Side-chain requirements of a minibinder against a TBP-domain protein

The target was a eukaryotic protein containing a TATA-binding protein (TBP) domain. Its site was a largely hydrophobic surface of β-strands and adjoining loops, bordered by polar and charged residues.

Target sequence: MRIREPKTTALIFASGKMVVTGAKSEDDSKLAARKYARIIQKLGFQSKFTDFKIQNIVGSCDVRFPIRLEGLAYSHGHFSSYEPELFPGLIYRMVKPKIVLLIFVSGKIVLTGAKVREEIYQAFQHIYPVLLEFRKP

Starting sequence of the 70-residue helical minibinder: SPELRAKLEAFARELQALIRNGGDLRELMRLLDRFFESFDGERLTESEQFMYDKILAEAAQAIREAIERQ

At the outset, binder helix 2 lay against target residues including Phe87, Pro88 and Phe104, while helix 3 reached target Asn56, Val58, Ile91 and Leu102. Each trial was compared with the parent sequence, meaning the best design at that point. All structures and binding effects were computed rather than measured.

1. For Arg30 to Lys, the prediction was essentially no change in binding. In helix 2, Arg30 had hydrogen-bonded to the backbone of target Leu86, which lysine only grazed. That bond therefore seemed dispensable, at least while a long, positive side chain remained. The edit was not retained.

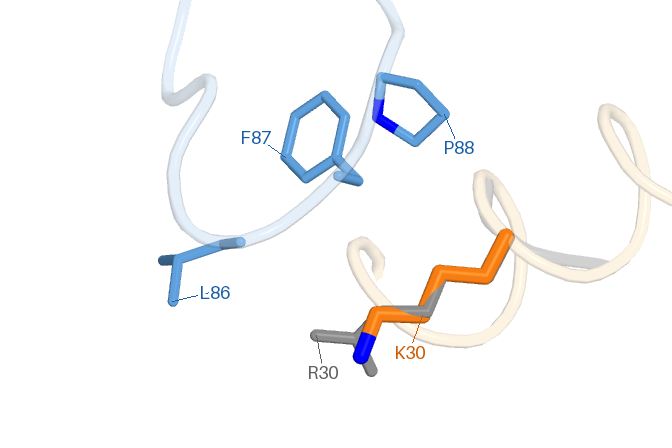
Arg30 to Lys beside target Leu86, Phe87 and Pro88, with the old side chain gray, the new one orange and target residues blue. In every panel, a dashed line is a polar contact in that particular model; the text follows the consensus of the predictions, so the two can differ.

2. Between the parent sequence and a variant with Leu32 to Ile, Phe50 to Glu and Arg64 to Ala, the better predicted binder was by far the parent. Ile32 in helix 2 still met target Phe104, and Glu50 in helix 3 gained contact with target Arg2. Arg64 had brushed target Gln55, Asn56, Thr112 and Gly113, whereas alanine reached only Thr112. Isoleucine's β-branching may have suited the helix poorly, but no edit was isolated.

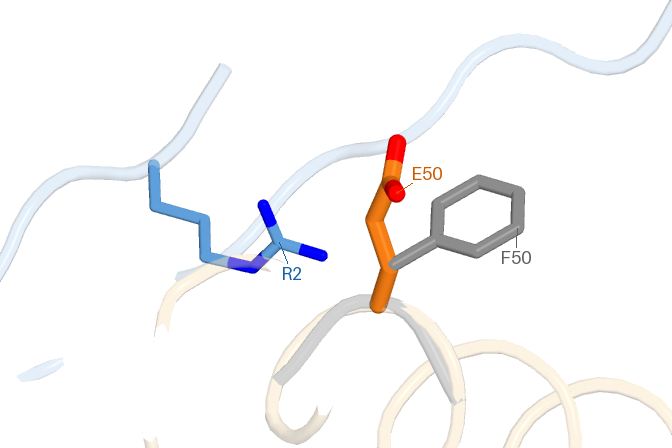
Phe50 to Glu near target Arg2, with the old binder superposed on the new pose.

3. With Met29 changed to Tyr, affinity was expected to fall sharply. This helix 2 methionine had nestled against target Phe87, Gly89, Leu102 and Phe104. Tyrosine kept those partners, added target Leu90 and Ile91, and hydrogen-bonded to the target backbone at Leu90 and Ile103. These gains did not explain the result; possibly the rigid ring fitted less comfortably than flexible methionine.

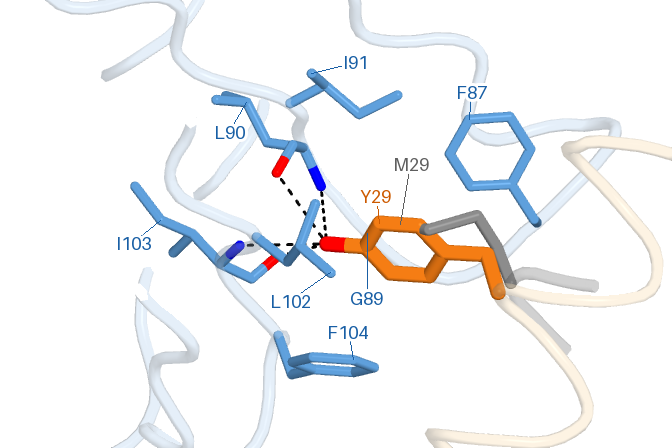
Met29 to Tyr among target Phe87, Leu90, Ile91, Leu102, Ile103 and Phe104.

4. When introduced into the binder, Phe50 to Gln improved predicted binding, and it entered the parent sequence. Neither side chain at this helix 3 position touched the target consistently, so the contacts offered no explanation. A polar residue may simply have suited an exposed position better.

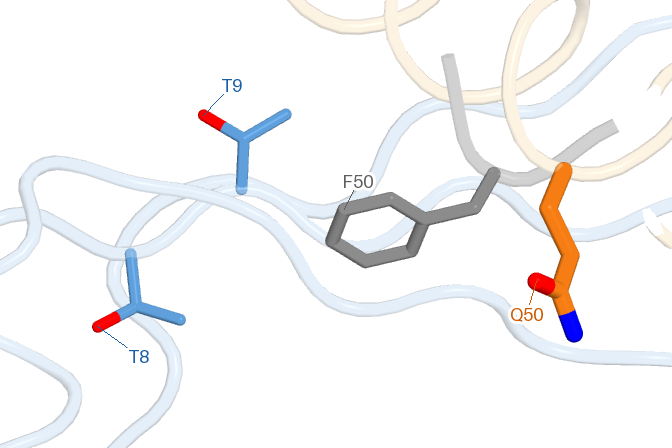
Phe50 to Gln, shown with target Thr8 and Thr9.

5. The computed verdict on Asp33 to Glu with Ile67 to Leu was stronger binding, and both were carried forward. Glu33 in helix 2 kept aspartate's contacts with target Pro88 and Phe104, while Leu67 in helix 3 kept target Ile91 and added Arg93. Binder Met29 and Arg30 also came to rest on target Pro88, although Met29 left target Gly89. Both new residues favor helices more than their predecessors and may have packed better, but their contributions could not be separated.

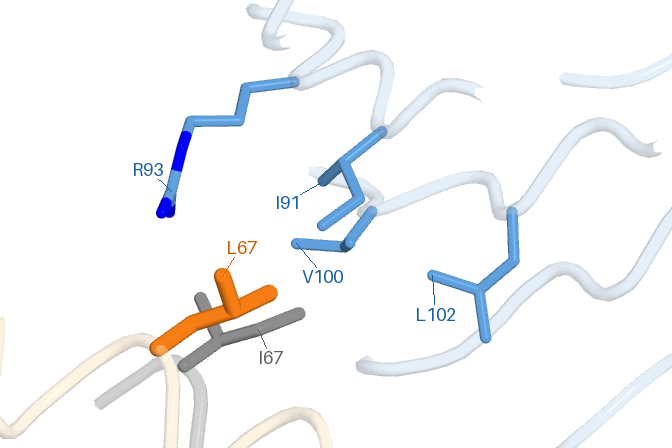
Ile67 to Leu beside target Ile91, Arg93, Val100 and Leu102.

6. With Glu33 to Phe and Leu67 to Trp, modelled binding deteriorated greatly relative to the parent sequence. Phe33 still lay on target Pro88 and Phe104, and Trp67 kept target Ile91 but exchanged Arg93 for Ser81. Binder Arg26 lost target Phe87, and binder Gln61 lost its hydrogen bond to target Asn56, suggesting that added bulk disturbed the seating of both helices.

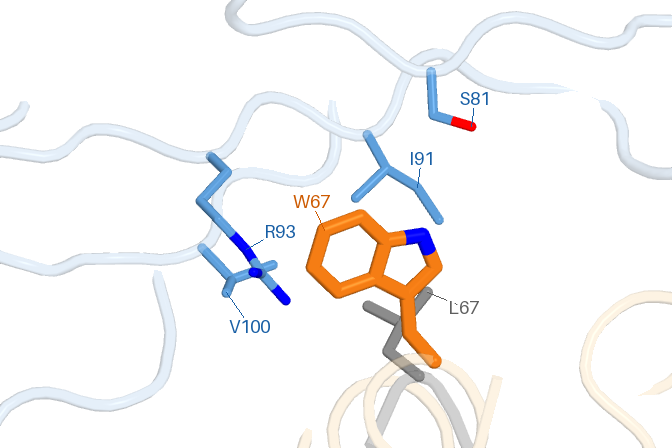
Leu67 to Trp beside target Ser81, Ile91, Arg93 and Val100.

7. For Gln61 to Phe, the prediction was much weaker binding. This helix 3 glutamine had hydrogen-bonded to target Asn56. The ring spread across target Lys17, Val19, Asn56 and Val58 but could not form that bond, and broader contact apparently did not compensate.

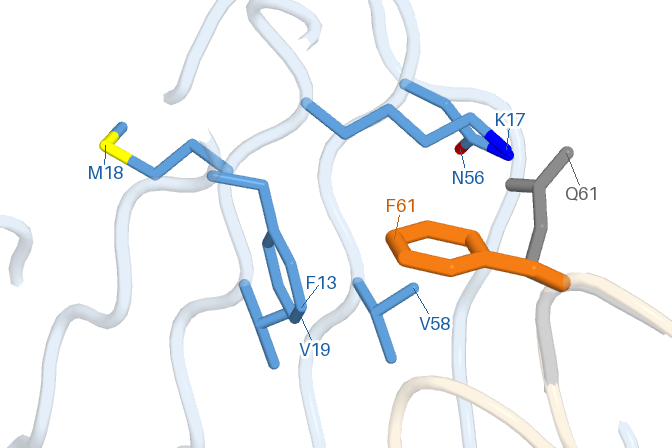
Gln61 to Phe near target Lys17, Val19, Asn56 and Val58, with the old binder superposed on the new pose.

8. Of the parent sequence and the Asp53 to Gln variant, neither was predicted to bind appreciably better, so the parent stood. Neither residue at this helix 3 position engaged the target steadily, consistent with its charge mattering little.

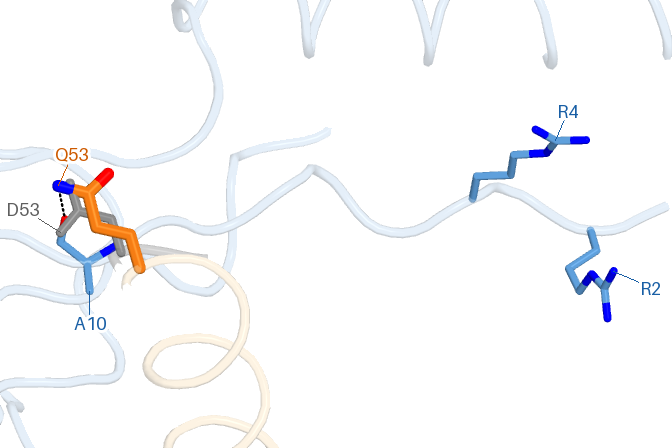
Asp53 to Gln, shown with target Arg2, Arg4 and Ala10.

9. When the binder carried Arg26 to Ala, Ala60 to Gly and Gln61 to Ser, its computed affinity rose, and all three joined the parent sequence. In helix 2, Ala26 gave up most of arginine's contact with target Leu86 and Phe87. In helix 3, Gly60 traded alanine's contact with target Val58 for a backbone hydrogen bond to target Thr112, while Ser61 preserved the bond to target Asn56. Smaller residues may have let the helix approach more closely, though no single edit could be credited.

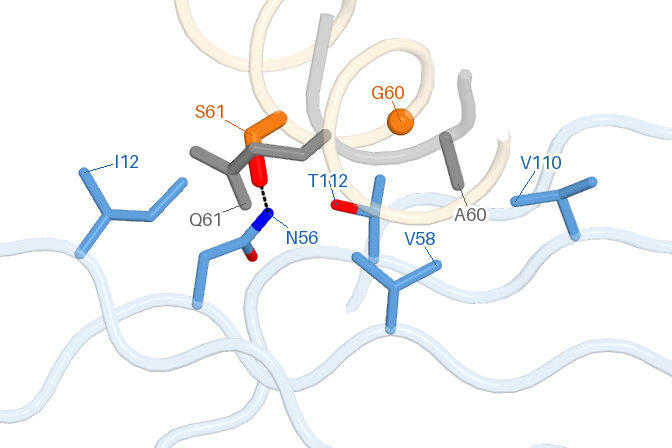
Gln61 to Ser and Ala60 to Gly near target Asn56, Val58, Val110 and Thr112.

10. Introduced together, Gln49 to Glu and Asp53 to Gln had little effect on predicted binding and were not kept. Position 49 in helix 3 remained without a steady partner, and position 53 lost a marginal contact with target Lys7. Binder Leu56 newly met target Ser60, without evident benefit.

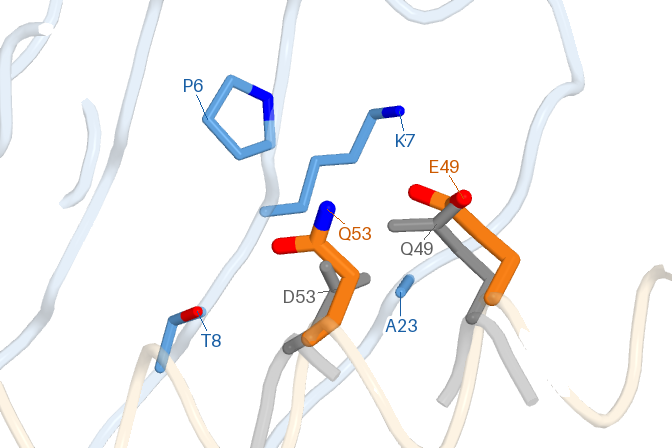
Asp53 to Gln and Gln49 to Glu, shown with target Pro6, Lys7, Thr8 and Ala23.

11. The computed verdict on Arg30 to Leu was a large drop in binding. Leucine stayed against target Pro88 but lost the hydrogen bond to target Leu86. Binder Met29 and Leu67 also parted from target Ile91 and Arg93, respectively. Since lysine had earlier been tolerated without that bond, length or positive charge seemed the likelier requirement.

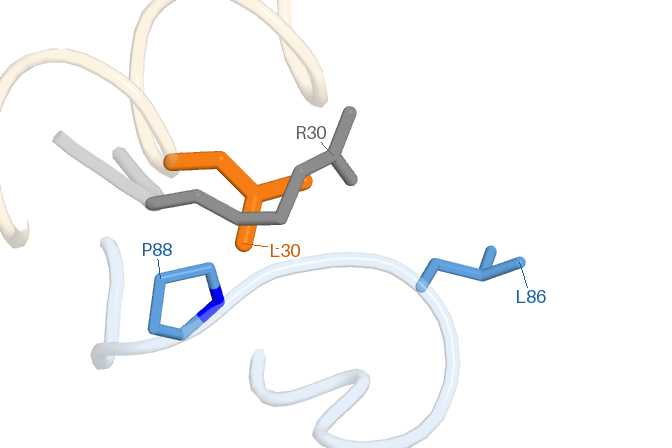
Arg30 to Leu beside target Leu86 and Pro88.

12. With Ala26 to Glu, Leu32 to Phe and Asp53 to Met, modelled binding fell far below that of the parent sequence. Previously, Leu32 had rested on target Phe104, while Ala26 and Asp53 made only glancing contacts. The variant could not be placed reliably on the target, leaving its contacts and the cause unknown.

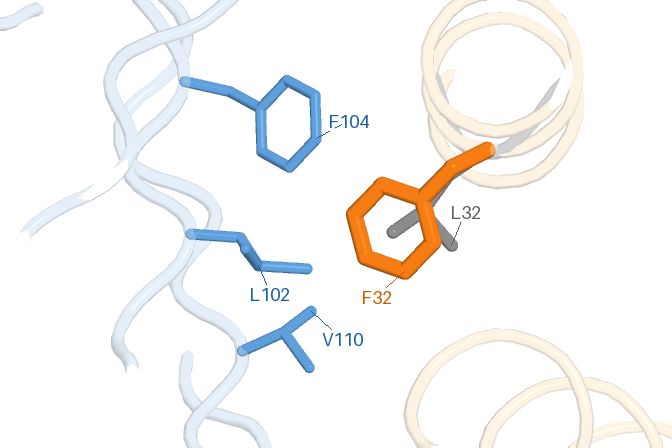
Leu32 to Phe near target Leu102, Phe104 and Val110, with the variant superposed on the earlier design's pose.

13. For Glu33 to Asn with Gln49 to Glu, the prediction was weaker binding. Asn33 still touched target Pro88 and Phe104, and Glu49 had no steady partner. Binder Met29 exchanged target Pro88 and Ile91 for Gly89, binder Arg30 gained target Phe87, and binder Leu67 lost target Arg93. Because Glu49 had been tolerated in trial 10, asparagine, a poor helix former, was the more plausible cause.

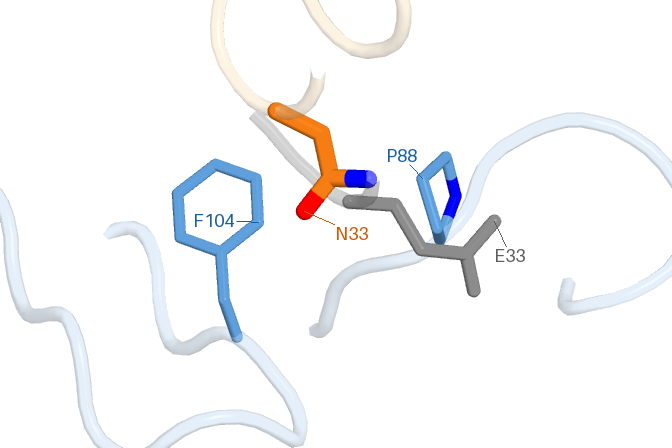
Glu33 to Asn beside target Pro88 and Phe104.

14. Between the parent sequence and the Ala6 to Arg variant, predicted binding favored neither, and the parent was kept. The position lay in helix 1, where neither side chain made lasting contact with the target.

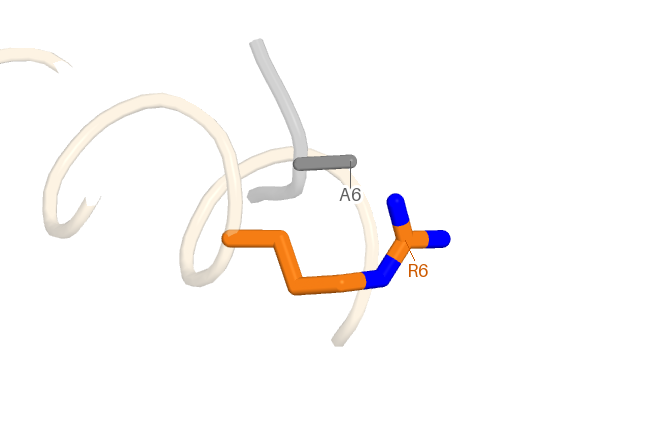
Ala6 to Arg, with no target residue close enough to draw.

15. With binder Lys7 changed to Arg, affinity was expected to hold roughly steady, and the edit was not adopted. This helix 1 exchange preserved a charge away from the interface. The pose shifted and binder Leu56 met target Ser60, again with no evident advantage.

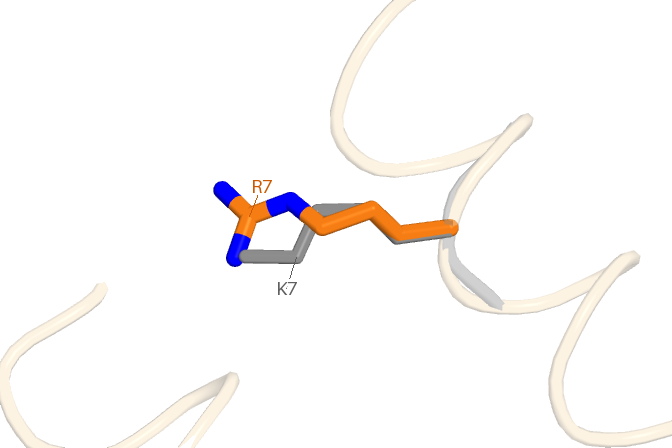
Binder Lys7 to Arg, with the old binder superposed on the new pose and no target residue close enough to draw.

16. When introduced together, Leu32 to Ala, Glu33 to Asp and Asp40 to Gly severely impaired predicted binding. Ala32 scarcely reached target Phe104, although Asp33 kept target Pro88 and Phe104. In the binder's loop, Gly40 removed both a salt bridge to target Lys108 and a possible repulsion from target Asp62. The pose shifted, binder Met29 traded target Pro88 and Ile91 for Gly89, and binder Arg30 left target Pro88. Lost packing and the missing salt bridge may both have contributed.

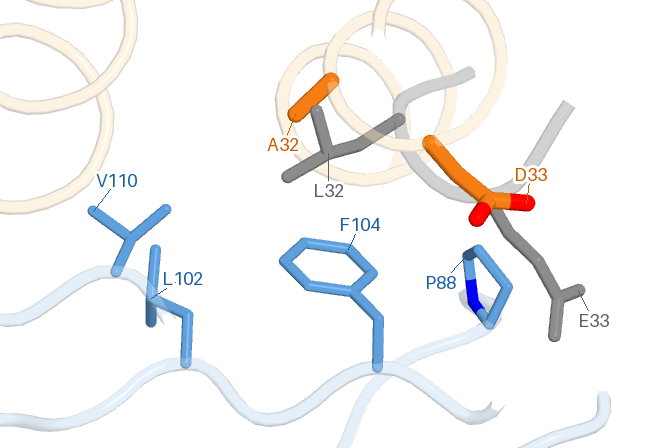
Glu33 to Asp and Leu32 to Ala near target Pro88, Leu102, Phe104 and Val110.

The best design overall emerged from trial 9 and was predicted to bind far better than the starting design, with a confidently modelled interface. It combined Arg26 to Ala, Asp33 to Glu, Phe50 to Gln, Ala60 to Gly, Gln61 to Ser and Ile67 to Leu.

Final sequence: SPELRAKLEAFARELQALIRNGGDLAELMRLLERFFESFDGERLTESEQQMYDKILAEAGSAIREALERQ

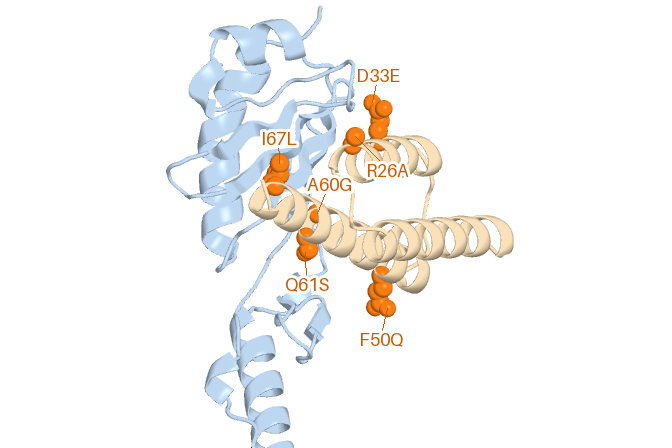
The final complex, with the target pale blue, the binder pale orange and side chains that differ from the start as orange spheres.

The predictions favored a hydrophobic face of closely fitted side chains. On helix 2, flexible Met29 lay among target Phe87, Pro88, Ile91, Leu102 and Phe104, Leu25 met target Ile91, and Leu32 and Phe36 covered target Phe104. On helix 3, Ile63 met target Leu102, and Leu67 met target Ile91, Arg93 and Val100. Binder Leu25, Phe36 and Ile63 were never varied, so their roles rested on contacts alone.

Around this face, the predictions favored a long, positive residue at binder position 30 and polar glutamine at 50. Combined edits also supported glutamate at 33, Asp40 opposite target Lys108, glycine at 60 against target Thr112, a hydrogen-bonding residue at 61 for target Asn56, and Arg64 over target Thr112 and Gly113. Edits at binder positions 6, 7, 49 and 53 could be tolerated but showed no gain. The predictions disfavored aromatic replacements at 29 and 61, leucine at 30, and combinations that placed rings at 32, 33 or 67 or trimmed 32 and 40. Additional contacts alone were a poor guide to better predicted binding.